Researcher: The binder covers a patch of strands and loops, rich in lysines and histidines, on a Lactobacillus DUF6978 family protein.

The target sequence is: MYNLDNLTDSEVKLLISESKHALKDLAFNITLGKFKLDKKLISNNNNIEYRFCAYRGSWAPKYSIHIRFEENNLHLVRLCINGLKHHNHDKTIVSGNHIHIYTTSSGSYEEYAYELSNFPFDKNKDLGAALDDFMCYTHIK

The starting 71-residue minibinder is: SEEFLTSAELELQLEEFEDEFDDFVEEDDFSSRLKAYFSRMLSSDMDDEEMDDYFREFKELFEEFKRERRA

How do they meet?

Modeller: All structures and binding effects here are computed, not measured. The binder's first helix runs from target H87 and E111, past Y55, to K34. Its second helix covers target W59 and L84, while the following loop and third helix reach K85 and H87. Each trial modifies the running best, initially this design.

Researcher: Is the L10I+F38N variant predicted to bind more strongly?

Modeller: No, it appears far weaker. In the first helix, L10 only grazes target L84, while F38, in the second, rests against target W59. Losing that aromatic pairing may hurt, but the variant cannot be placed reliably and both replacements come together.

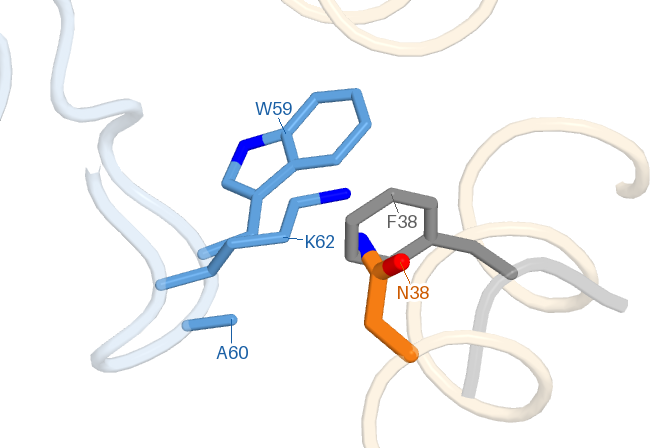
F38N near target W59, A60 and K62, with the old side chain gray, the new one orange and target residues blue. Only one of the repeated predictions is pictured each time, with dashes for its possible hydrogen bonds; the description keeps to bonds found in a majority of the models.

Researcher: What is the expected outcome of D22Y+L42I relative to the running best?

Modeller: Likely impaired. First-helix D22 hydrogen-bonds to target Y55, S58 and W59; second-helix L42 lies against target K62, G83 and L84. A bulky ring or altered branching could disturb these fits, though the new arrangement is uncertain.

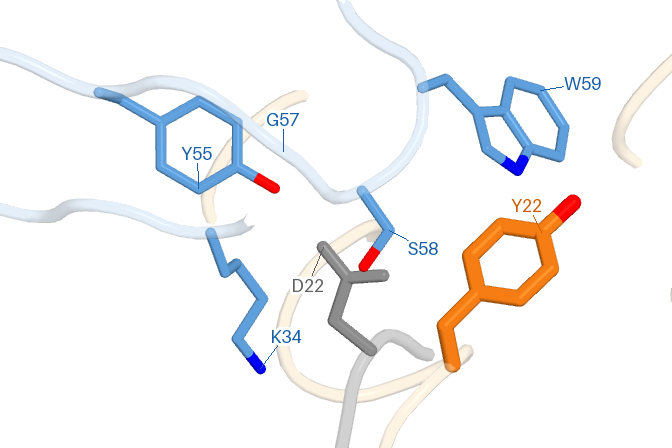
D22Y beside target K34, Y55, S58 and W59.

Researcher: Is E18D harmful or helpful?

Modeller: Harmful, by prediction. In the first helix, E18 leans on target Y55 and forms a salt bridge with K62. Aspartate keeps the charge but is one carbon shorter, so reach may matter; no dependable structure confirms this.

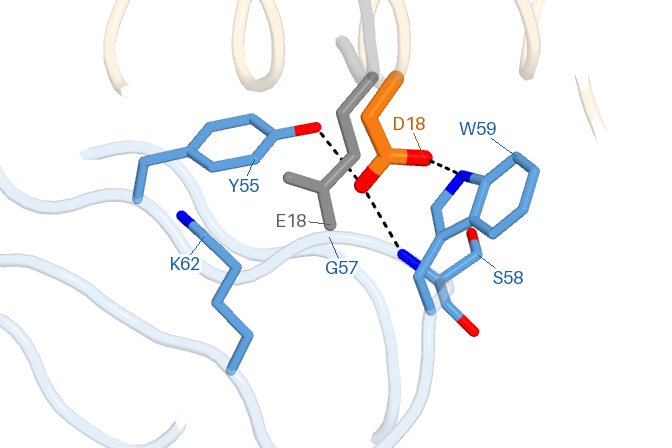
E18D with target Y55, W59 and K62.

Researcher: Is the modelled effect of D22N+D47R on affinity positive, negative or null?

Modeller: Negative. Binder D22 loses its charge beside target K34, and loop residue D47, which brushes target H87, turns positive. Both could suit a lysine-rich surface poorly, but the new contacts are unresolved.

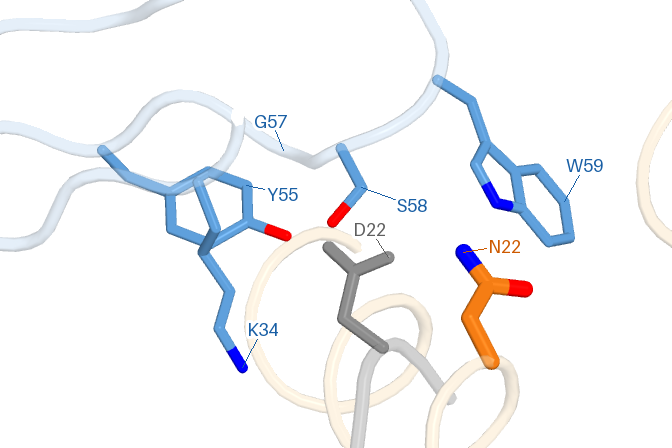
D22N near target K34, Y55, S58 and W59.

Researcher: Is the A8Q variant a tighter or looser binder?

Modeller: Neither; predicted affinity is about the same. Early in the first helix, A8 touches target E111. Glutamine adds hydrogen bonds to that residue's side chain and backbone, perhaps only repaying the cost of shedding water. Alanine stays.

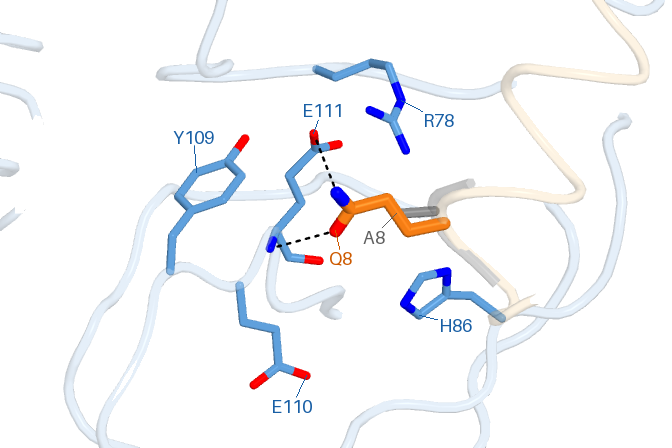
A8Q beside target R78, H86 and E111.

Researcher: Briefly, what should D19Y do to binding?

Modeller: It is expected to have little effect, and is not kept. First-helix D19 forms salt bridges with target K34 and K36. Tyrosine loses both but still lies against K36 and Y55, and binder M46 gains a backbone hydrogen bond to target H87, possibly compensating.

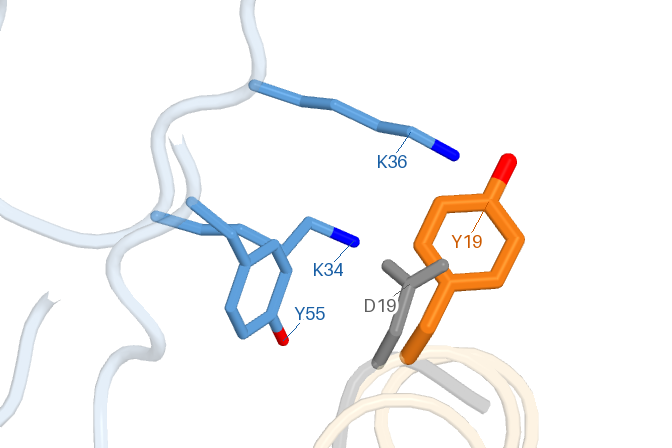
D19Y with target K34, K36 and Y55.

Researcher: Is E11S+D22L predicted to strengthen binding?

Modeller: No, it appears much weaker, with no trustworthy placement. First-helix E11 hydrogen-bonds to target H86, H98 and H100 and pairs with R78. Serine is probably too short for that, and leucine cannot make binder D22's side-chain hydrogen bonds. Either loss could matter.

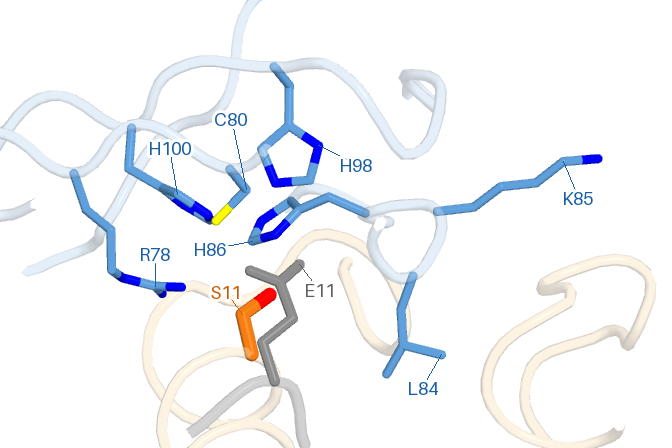
E11S, overlaid on the earlier design's pose, near target R78, H86, H98 and H100.

Researcher: How should E18N compare with the running best?

Modeller: Likely greatly impaired. Asparagine is shorter and neutral, so it cannot form the salt bridge to target K62. That suggests charge matters here, although the variant's position is uncertain.

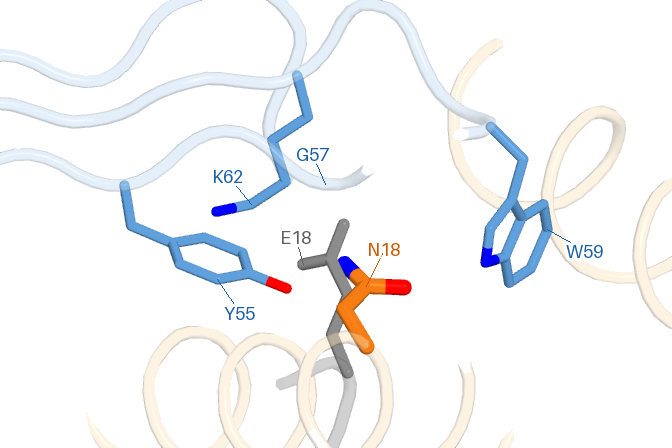
E18N beside target Y55, W59 and K62.

Researcher: Is S39N harmful or helpful?

Modeller: Helpful, the prediction says, and it joins the running best. Second-helix S39 has no steady target contact, and asparagine merely grazes target A60. The contacts do not really explain the gain.

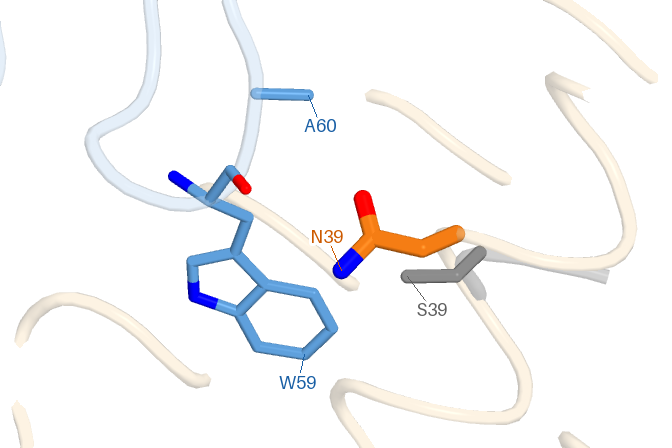
S39N near target W59 and A60.

Researcher: Is the computed effect of E18P+D22A positive, negative or null?

Modeller: Strongly negative. The pair removes the acids that engage target K62, Y55 and S58, and proline may also distort the first helix. No reliable structure distinguishes these explanations.

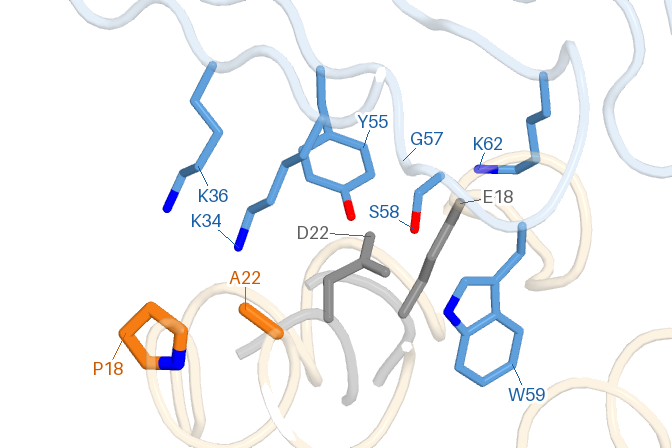
E18P+D22A, overlaid on the earlier design's pose, with target K34, Y55, S58 and K62.

Researcher: Does A8L+D48N give a tighter or looser binder?

Modeller: Tighter, as modelled, and both carry forward. Binder L8 reaches target H75 and H100 as well as E111. Third-helix N48 still touches target H87 but loses aspartate's hydrogen bond, while binder M46's backbone gains one there. Better filling at position 8 plausibly helps, though it is not isolated.

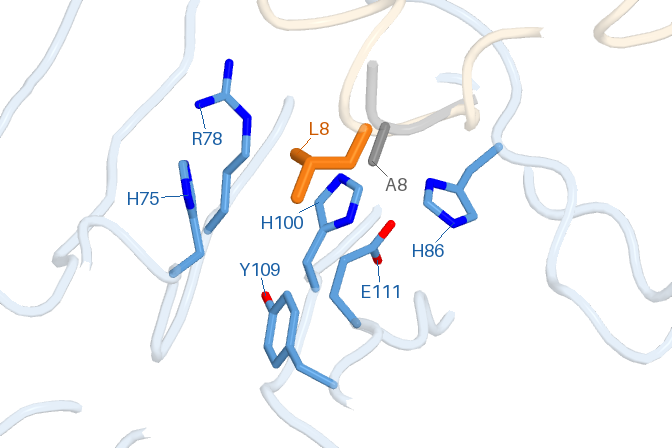
A8L among target H75, R78, H100 and E111.

Researcher: What effect is expected from D47E?

Modeller: It is expected to diminish binding. The longer loop residue loses its faint contact with target H87, and binder M51 comes off target L84. The cost may therefore be indirect.

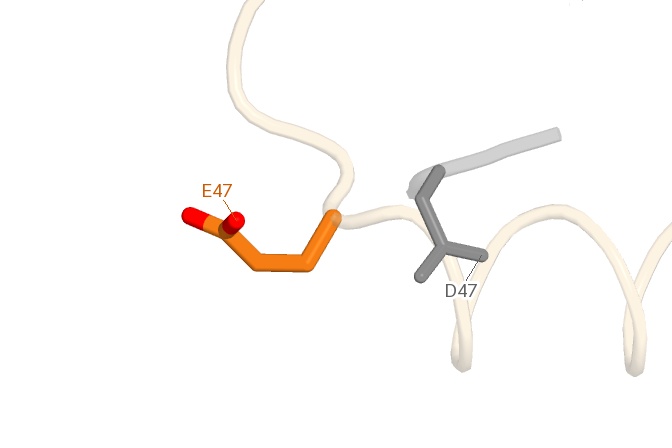
D47E, with the old binder overlaid on the new pose and no target residue close enough to draw.

Researcher: Is L8F+F38H predicted to bind more strongly?

Modeller: Yes, and it becomes the running best. Binder F8 keeps leucine's contacts and adds target R78 and H86, while H38 retains a ring against target W59. Binder E11 loses its salt bridge to target R78. Phenylalanine may suit the histidine-lined site, but either replacement could supply the gain.

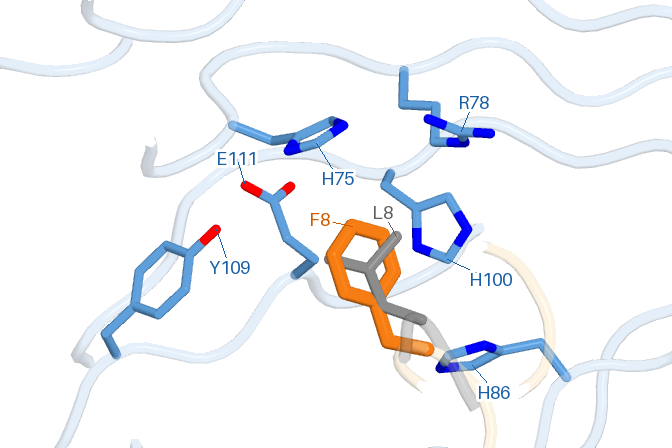
L8F among target H75, R78, H86, H100 and E111.

Researcher: What is the expected outcome of L10N+D19M?

Modeller: Likely severely impaired. Binder N10 still grazes target L84. M19 keeps only its packing against target Y55, losing K34 and K36, and binder L42 leaves target K62 and G83. Since tyrosine is tolerated at 19, lost salt bridges alone seem insufficient; asparagine might also weaken the helix.

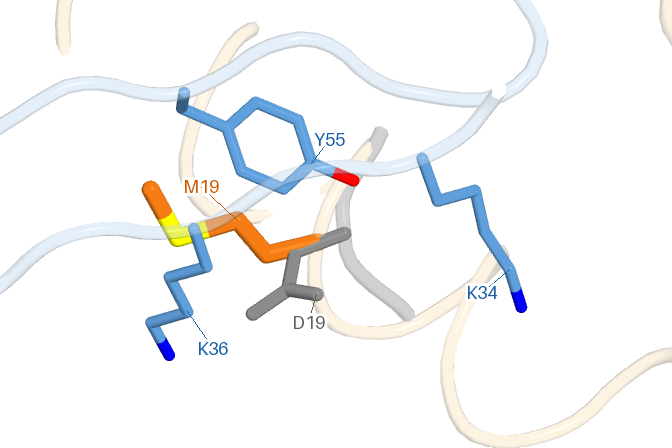
D19M beside target K34, K36 and Y55.

Researcher: Is M51Q harmful or helpful?

Modeller: Predicted to be helpful, so it is kept. This third-helix position trades packing against target L84 for a hydrogen bond to the K85 backbone. Binder L10 now settles against L84, and M46 regains a backbone bond to target H87. Glutamine's amide may help secure this target loop.

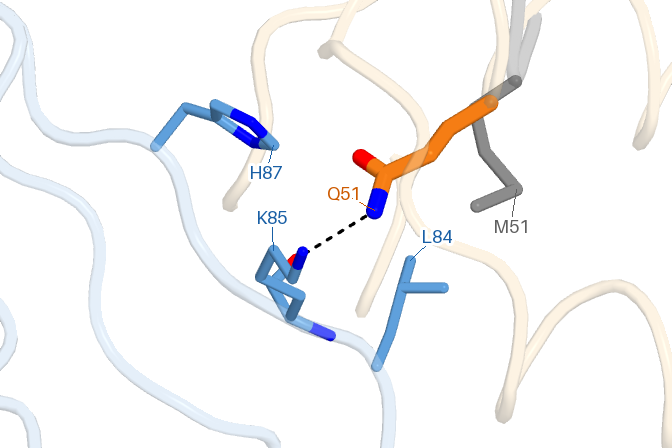
M51Q with target L84, K85 and H87.

Researcher: On this running best, is the effect of E18D positive, negative or null?

Modeller: Strongly negative, as computed. Binder D18 keeps the salt bridge to target K62 and the contacts with Y55, but packs against W59 instead of K62. Binder L12 also loses target H75. The shorter acid may keep its partner at the expense of the wider fit.

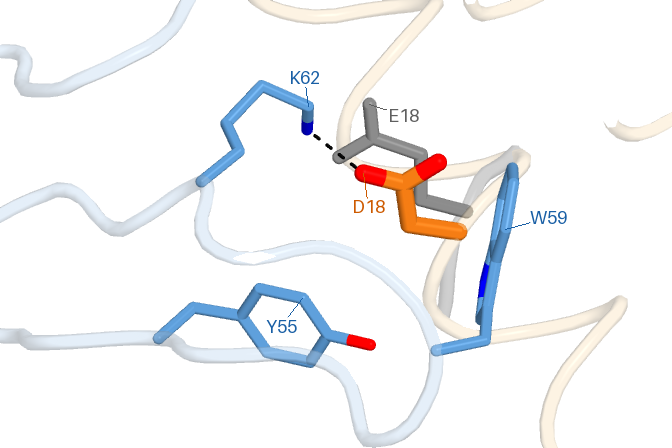
E18D near target Y55, W59 and K62.

Researcher: Is F8L+E11D tighter or looser?

Modeller: Far looser, by prediction. Binder L8 loses target H100, while D11 loses the hydrogen bonds to H86, H98 and H100 and only brushes R78, C80 and L84. Aspartate seems too short for the histidines, though the smaller residue at 8 may contribute.

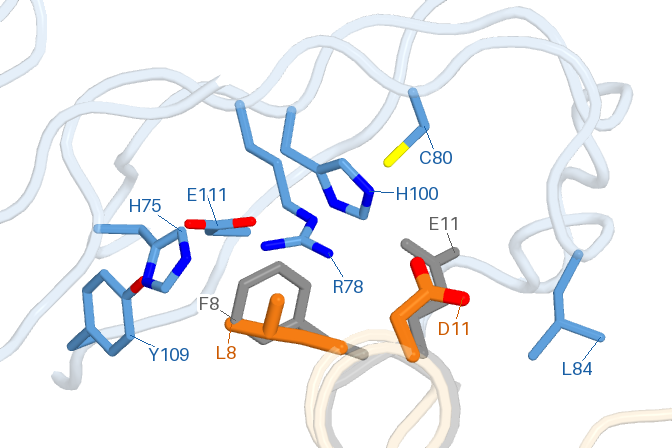
F8L+E11D among target H75, R78, C80, L84, H100 and E111.

Researcher: What is the expected effect of F8L+E18D?

Modeller: It is expected to diminish binding sharply, and its placement is uncertain. It removes the ring beside target H75 and H100 and shortens the acid facing K62. E18D alone is already very costly, so F8L's share is unclear.

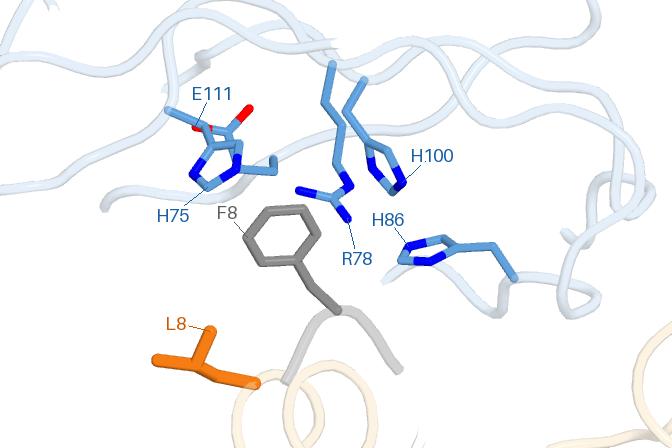
F8L, overlaid on the earlier design's pose, near target H75, R78, H100 and E111.

Researcher: Which design is best overall?

Modeller: The one carrying A8F+F38H+S39N+D48N+M51Q, predicted to bind far better than the start, with a confidently modelled interface.

Its sequence is: SEEFLTSFELELQLEEFEDEFDDFVEEDDFSSRLKAYHNRMLSSDMDNEEQDDYFREFKELFEEFKRERRA

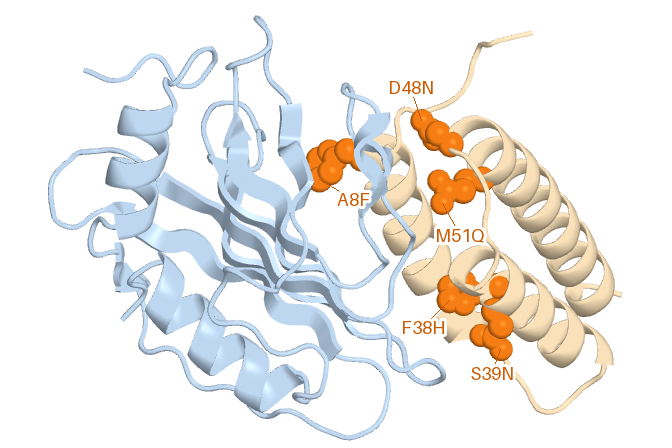
The final complex, with the target pale blue, the binder pale orange and side chains that differ from the start as orange spheres.

Researcher: What does this target want from a binder?

Modeller: The predictions favor an acidic first helix with the right reach. The clearest case is glutamate at binder position 18, against target K62 and Y55. Binder E11 at the target's histidine cluster and D22 beside target S58 also seem important, though that evidence comes from paired replacements.

Around these, they favor a large hydrophobic side chain at 8, a ring at 38 against target W59, asparagine at 39, and glutamine at 51 for the target K85 backbone. Only the last two are isolated gains, and binder N48 has no separate evidence. Position 19 accepts aspartate or tyrosine. The predictions disfavor shortening or neutralizing E18, lengthening D47, and combinations that remove E11 or D22. Extra hydrogen bonds alone, as with glutamine at 8, need not improve predicted binding.